Designing a minibinder for an Actinoplanes DUF4352 protein

The starting design is a 91-residue helical minibinder that lies against a DUF4352 domain-containing protein from Actinoplanes. All structures and binding effects described here are model predictions, not experimental findings.

Target: MTPTATAGQIAAATLDAAPARPVVTAFEGTLSVSVSTTECGLATVGPADLPLAAEGEFCLVTMAVRNTGKEPRLLDPGAQRAVDEHGRSHRVAEQAAVFVNDQDPSLLDEIPPGATRYGVVPFDVPKGVRLAAFELHKSPHSTGVRVPLP

Starting design: SRRRRRSVVRLAERIAELIGRVPDGREGRETLRGIADLILRFLERRIRYAERRVAAGDEDAREDLEILREDRDELKELLERYRRRRRRRDD

The two are predicted to dock like this:
Amino acid sequence: MTPTATAGQIAAATLDAAPARPVVTAFEGTLSVSVSTTECGLATVGPADLPLAAEGEFCLVTMAVRNTGKEPRLLDPGAQRAVDEHGRSHRVAEQAAVFVNDQDPSLLDEIPPGATRYGVVPFDVPKGVRLAAFELHKSPHSTGVRVPLP
Amino acid sequence: SRRRRRSVVRLAERIAELIGRVPDGREGRETLRGIADLILRFLERRIRYAERRVAAGDEDAREDLEILREDRDELKELLERYRRRRRRRDD
């Protein structure tokens, strides 16, 4: 079956211990995102015998993405950003995205019209950096909209 | 010039790095194959999406499609070279 995930990936995928805070949804175009959890401090993701290491540490942002439009859409990882507490923008760790969604890659697939897909979007950030928001982009050139990270 | 740049980290480069770290033995090779399969499926889905965008007249997707196809083809070539080296050793 799939390789065993790291402890951090297992925790993010296995048990969302009922967030106590309201879920915030952001929209841009026909895509919307709701972020449920953020887990940082992970040194690696992927199989224990061939792990992918972060340059700093991985932050895993668990989310639901809905396509409210009439055409299939991809969430383009290369277009998405996270913003830290100092306003700096961070790109998705795209290689890690494949690893952390190995059990259910549907967030990385086309999202059918009207469908919602769940998954994890990883960021590789310098140690000590605190992410404050996820920034949803419908395309690489779009303005983007921010949703606070829990 | 190149349109840049969709600043993409090439996934074939990641696989090339992983090939250098593969542990000896069958389990390491099976793990690498599993990772490569996941990445190939990801690239193929994104290629199909870009193809539909180009067919619908989205000229920006044409550059995306070219980049994705190059990445997929490079990845396939790396895996073929790795498999040939393995067969030569088994001789």

The binder's first helix sits beside the target's Gln95 and a target loop bearing Leu50. Its second helix runs from that loop, across the target's nonpolar Val98 and Phe99, to salt bridges with target Asp76, Asp109 and Glu110. Each step makes one or more swaps in the template, the best design up to that point, and is compared with it. Swapped residues always belong to the binder.

1. What happens when Arg14, in the first helix, is swapped to Leu? Prediction: The swap is expected to boost binding greatly. Arginine lies against target Leu52 and Gln95 with no salt bridge, whereas leucine keeps Gln95 and meets Phe99. A compact, uncharged side chain probably suits this largely nonpolar spot better. This design becomes the template.

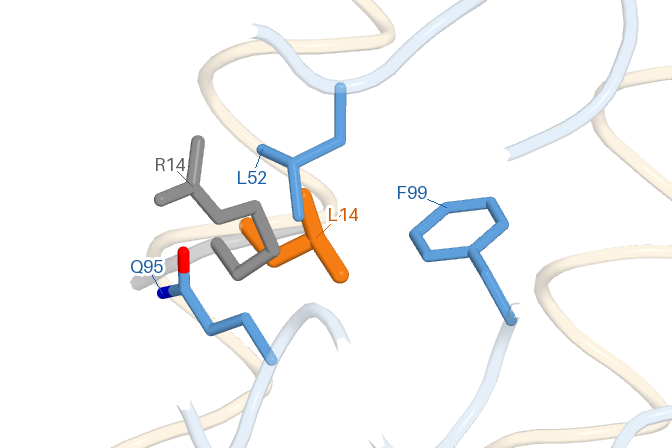
Arg14 to Leu near target Leu52, Gln95 and Phe99, with the old side chain gray, the new one orange and target residues blue. Only one of the repeated predictions is pictured each time, with dashes for its possible hydrogen bonds; the discussion ignores those that don't recur across predictions.

2. What is the effect of Glu27 to Arg, Arg52 to Lys, Arg53 to Gln and Asp60 to Leu? Prediction: The set is predicted to be neutral. Lys52 preserves the salt bridge to target Glu110, position 27 only grazes target Asp49 either way, and positions 53 and 60 have no lasting contact before or after. The template is unchanged.

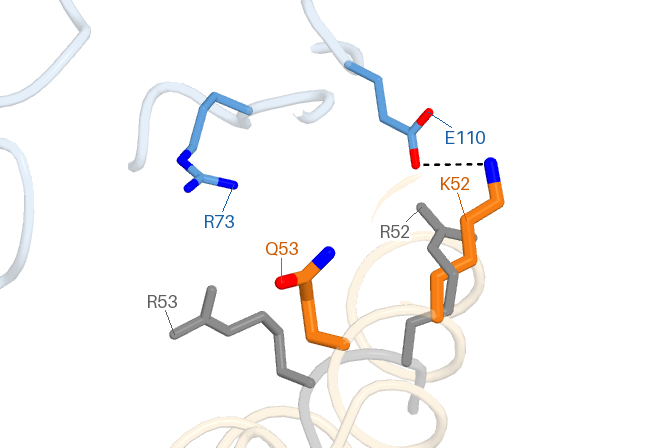
Arg52 to Lys and Arg53 to Gln, with target Arg73 and Glu110.

3. How does the design fare with Val9 to Pro, Leu11 to Phe and Ile39 to Phe? Prediction: It is predicted to bind better. In the second helix, Ile39 hardly reaches target Val98, while Phe39 rests against both Val98 and Phe99, plausibly covering more nonpolar surface. Phe11 keeps leucine's contacts with target Gln95 and Val98, and Pro9 keeps Gln95 but leaves Glu94. The three swaps enter the template with the credit undivided.

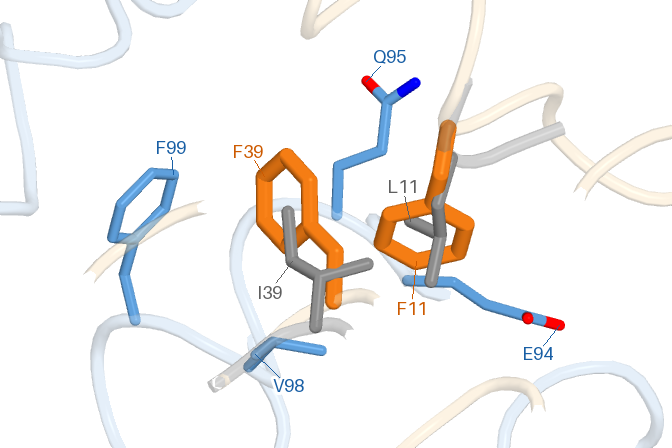
Leu11 to Phe and Ile39 to Phe, with target Glu94, Gln95, Val98 and Phe99.

4. What follows from Val22 to Ala, Thr31 to Ser and Phe42 to Tyr? Prediction: Binding is expected to stay about the same. Tyr42 retains the ring's contacts with target Val98 and Leu108 and adds a hydrogen bond to Glu94. Ser31 still bonds to target Asp49 but loses touch with Pro47 and Leu50, while Ala22 stays against Leu50. Small gains and losses may cancel, and the template stands.

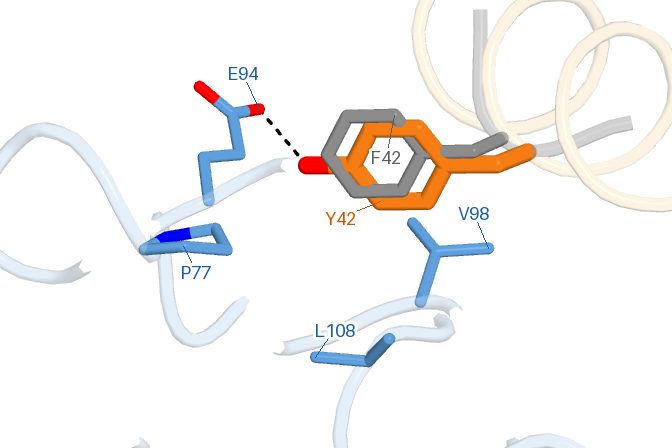
Phe42 to Tyr, with target Pro77, Glu94, Val98 and Leu108.

5. What do Arg3 to Glu, Thr31 to Ile, Ile35 to Thr and Arg45 to Ile do? Prediction: The predicted effect is strongly negative. Ile31 cannot form threonine's hydrogen bond to target Asp49, and Ile45 cannot form arginine's salt bridge to target Asp109. Thr35 withdraws from target Pro47 and Phe99, and binder Arg21 and Leu32 also lose contacts with the Leu50 loop. Position 3 has little contact to lose. The second helix seems to loosen at both ends, and the swaps are dropped.

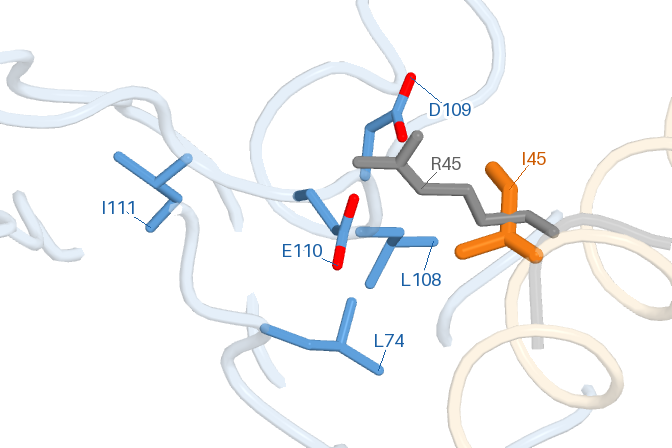
Arg45 to Ile, with target Leu74, Leu108, Asp109 and Glu110.

6. What comes of Pro9 to Ile, Tyr49 to Ile and Arg52 to Met? Prediction: These swaps are predicted to diminish binding. Ile49 and Met52 both touch target Leu74, but the tyrosine's contact and the arginine's salt bridge with target Glu110 disappear. Ile9 gains target Glu94, and binder Arg48 pairs with target Asp109, apparently without making up the loss. The template is kept.

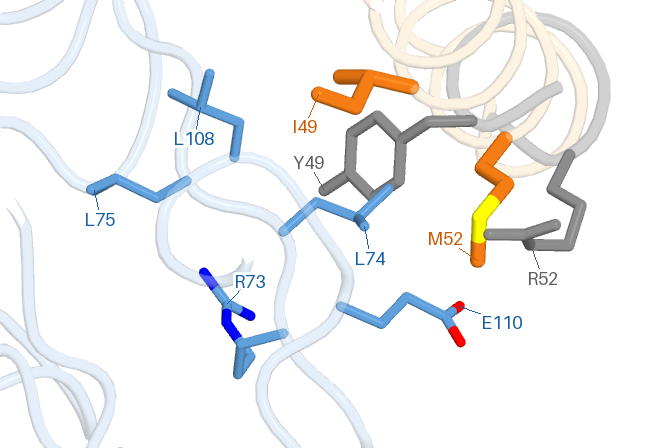
Tyr49 to Ile and Arg52 to Met, with target Arg73, Leu74 and Glu110.

7. What happens with Ser7 to Glu, Glu27 to Gln, Ile35 to Ser and Phe42 to Tyr? Prediction: The combination is predicted to be beneficial. Gln27 removes a negative charge from beside target Asp49, and Tyr42 again donates a hydrogen bond to target Glu94. Ser35 keeps target Phe99 but gives up Pro47 and Leu50, and Glu7 makes no lasting contact. Either polar change might help, but Tyr42 and a nonacidic residue 27 have each appeared in a neutral step, so the cause is unsettled. All four swaps join the template.

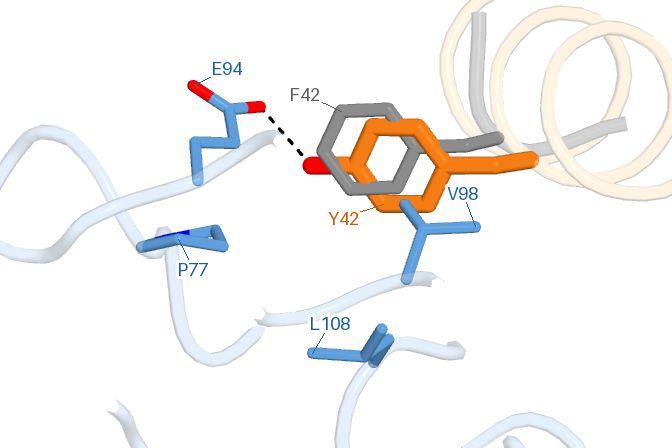
Phe42 to Tyr, with target Pro77, Glu94, Val98 and Leu108.

8. What about Val22 to Ala, Thr31 to Ser and Asp91 to Gln? Prediction: No appreciable change in binding is expected. Ala22 still meets target Leu50, and Ser31 holds the hydrogen bond to target Asp49 while staying against Pro47 and Leu50. Position 91, at the binder's tail, is off the interface. The smaller side chains appear sufficient, but the template remains as it is.

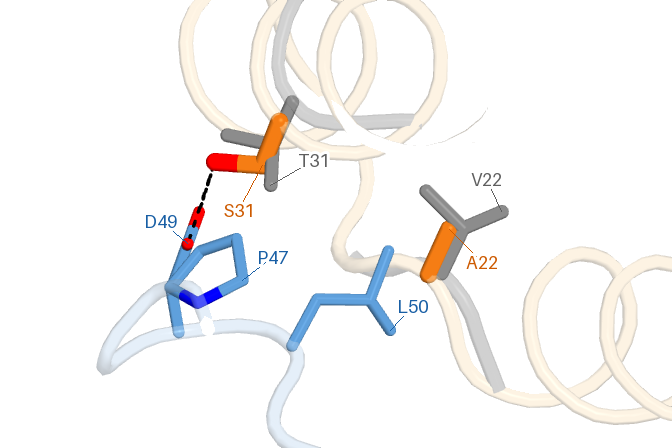
Thr31 to Ser and Val22 to Ala, with target Pro47, Asp49 and Leu50.

9. How do Arg21 to Gln, Leu32 to Gln, Arg45 to His and Arg53 to His affect the design? Prediction: It is predicted to bind far worse. Both glutamines let go of target Leu50, and the hydrogen bond from Arg21 to the backbone of target Pro51 is lost. His45 trades the salt bridge with target Asp109 for backbone bonds to Leu75 and Leu108, and the binder shifts. His53 removes a positive charge near target Arg73, but any relief seems outweighed. Nothing is carried forward.

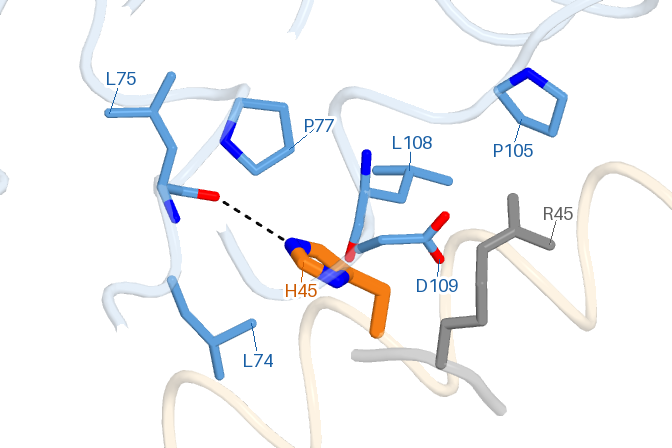
Arg45 to His, with target Leu75, Pro77, Leu108 and Asp109.

10. What if Phe11 to Leu, Leu14 to Arg and Phe39 to Ile restore three starting residues? Prediction: The reversal is predicted to be deleterious. Leu11 loses target Val98, and binder Arg10 loses its backbone hydrogen bond to target Gln95. Ile39 still touches target Val98 and Phe99, and Arg14 even bonds to the backbone of target Ala53. As in steps 1 and 3, nonpolar coverage seems to count for more here. The template holds.

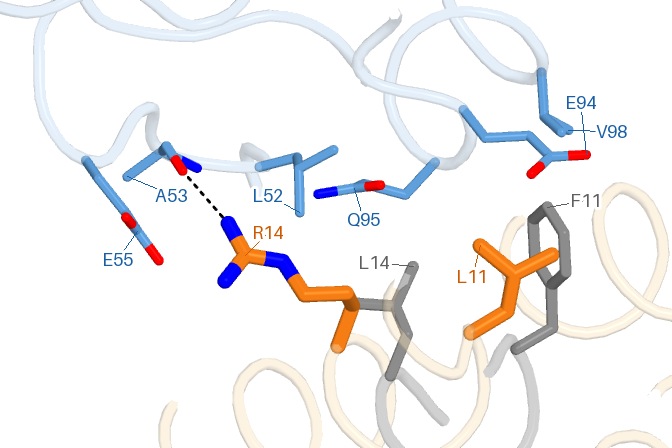
Phe11 to Leu and Leu14 to Arg, with target Ala53, Glu94, Gln95 and Val98.

11. What does Thr31 to Ser do alone? Prediction: Its predicted effect is neutral. Serine keeps the hydrogen bond to target Asp49 and the contacts with Pro47 and Leu50. Taken with Ile31 in step 5, this suggests that the hydroxyl matters more than the methyl group. The template retains Thr31.

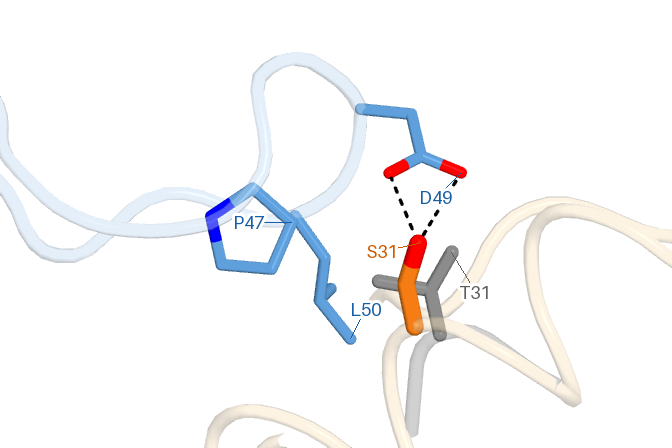
Thr31 to Ser, with target Pro47, Asp49 and Leu50.

12. What results from Leu14 to Phe, Leu18 to Tyr, Gly28 to Asp and Leu38 to Phe? Prediction: Together they are expected to diminish binding sharply. Phe14 moves from target Gln95 to Leu50 and Leu52, Tyr18 stays on Leu50, and Phe38 exchanges target Phe99 for Val98. Asp28 brings a like charge close to target Asp49. Binder Val22 and Leu32 lose Leu50, and Arg21 loses its backbone bond, so crowding and repulsion may be prying the binder from this loop. These swaps are discarded.

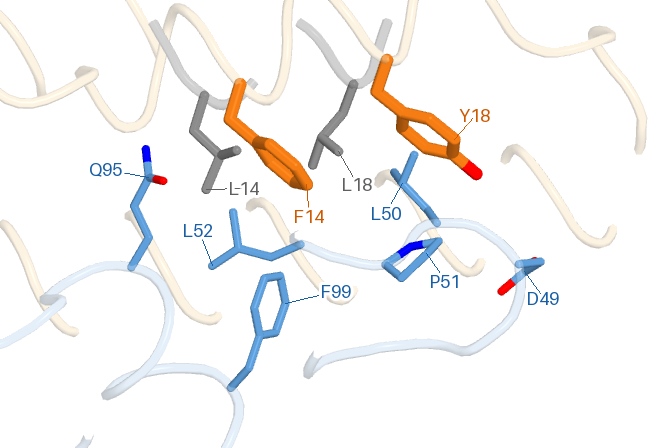
Leu14 to Phe and Leu18 to Tyr, with target Leu50, Leu52, Gln95 and Phe99.

13. Where do Pro9 to Ala, Leu18 to Gly, Arg21 to Tyr and Leu38 to Tyr lead? Prediction: The predicted effect is strongly negative. The binder cannot be placed reliably, so its new contacts are unknown. In the template, Leu18 and Arg21 flank target Leu50, and Leu38 meets target Phe99 and Asp102. Glycine removes a side chain and tends to destabilize helices, which may contribute. The template is unchanged.

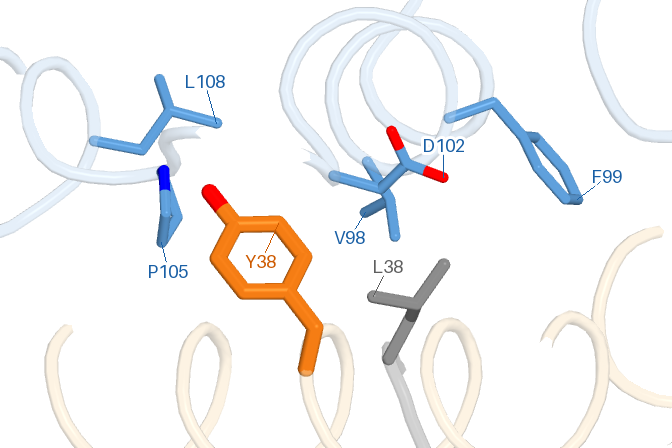
Leu38 to Tyr, with target Val98, Phe99 and Asp102.

14. What is the effect of Gly25 to Asp? Prediction: The design is expected to bind about as well as before. Neither residue makes lasting contact with the target from this loop between the first two helices, which probably explains why the charge is tolerated. Gly25 stays in the template.

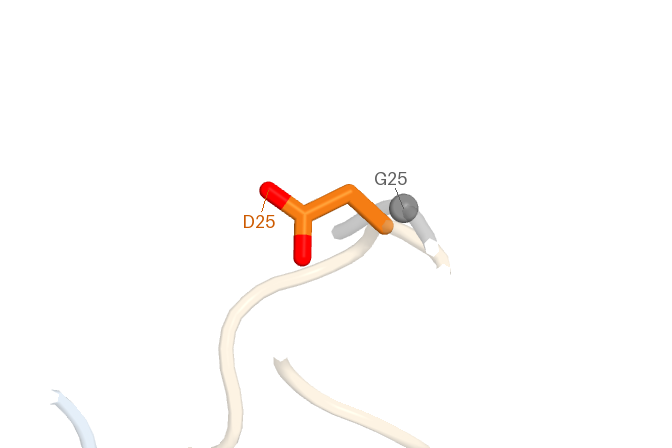
Gly25 to Asp, with no target residue near enough to be drawn.

15. What happens with Arg21 to Tyr, Arg45 to Tyr and Tyr49 to Asp? Prediction: The set is predicted to be highly deleterious. Tyr21 only brushes target Leu50 and lacks the bond to Pro51. Tyr45 lies against target Asp109 and Glu110 without a salt bridge. Asp49 of the binder keeps target Leu74 but leaves Glu110, and its charge is probably ill suited to this acidic patch. The binder shifts, and the swaps are not kept.

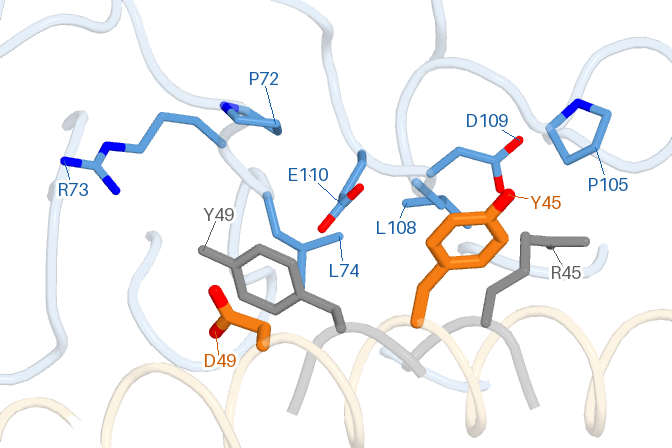
Arg45 to Tyr and Tyr49 to Asp, with target Leu74, Asp109 and Glu110.

16. How does the design fare with Arg21 to Lys, Phe39 to Trp and Arg45 to Tyr? Prediction: It is predicted to bind worse. Lys21 keeps the charge but loses the bond to target Pro51 and most contact with Leu50. Trp39 adds target Leu52 and a bond to the Gln95 backbone. Tyr45 leaves target Asp109 for Leu74, Pro77, Leu108 and the Leu75 backbone. These new contacts apparently cannot replace what the arginines provide, and the template stands.

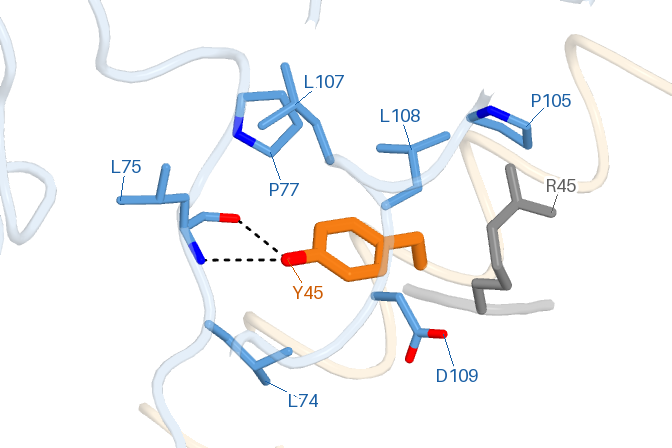
Arg45 to Tyr, with target Leu74, Leu75, Pro77, Leu108 and Asp109.

The best design overall comes from step 7 and is predicted to bind far better than the start, with a confidently modelled interface. It carries Ser7 to Glu, Val9 to Pro, Leu11 to Phe, Arg14 to Leu, Glu27 to Gln, Ile35 to Ser, Ile39 to Phe and Phe42 to Tyr.

Final design: SRRRRREVPRFAELIAELIGRVPDGRQGRETLRGSADLFLRYLERRIRYAERRVAAGDEDAREDLEILREDRDELKELLERYRRRRRRRDD

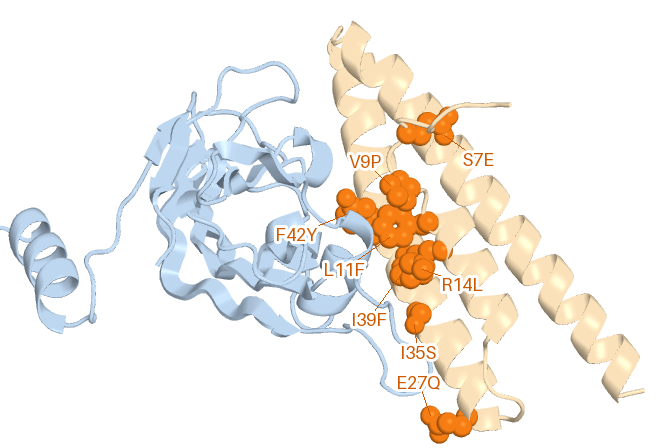
The whole final complex, with the target pale blue, the binder pale orange and side chains that differ from the start as orange spheres.

Around target Gln95, Val98 and Phe99, the predictions favor a nonpolar binder face: Leu14, the only gain traced to a single swap, with Phe11, Leu38 and Phe39. Beside them, Tyr42 can hydrogen bond to target Glu94. At the target's Leu50 loop, they favor Leu18 and Leu32 for packing, Arg21 to reach the Pro51 backbone, and Thr or Ser at 31 to bond with Asp49. At target Asp109 and Glu110, they favor Arg45, Tyr49 and Arg or Lys at 52.

The predictions argue against replacing Arg21 or Arg45, leaving target Glu110 without its salt bridge, placing acid or extra bulk against the Leu50 loop, and putting large rings at 38. These cautions all come from combined swaps, so they are firmer as a pattern than for any one residue.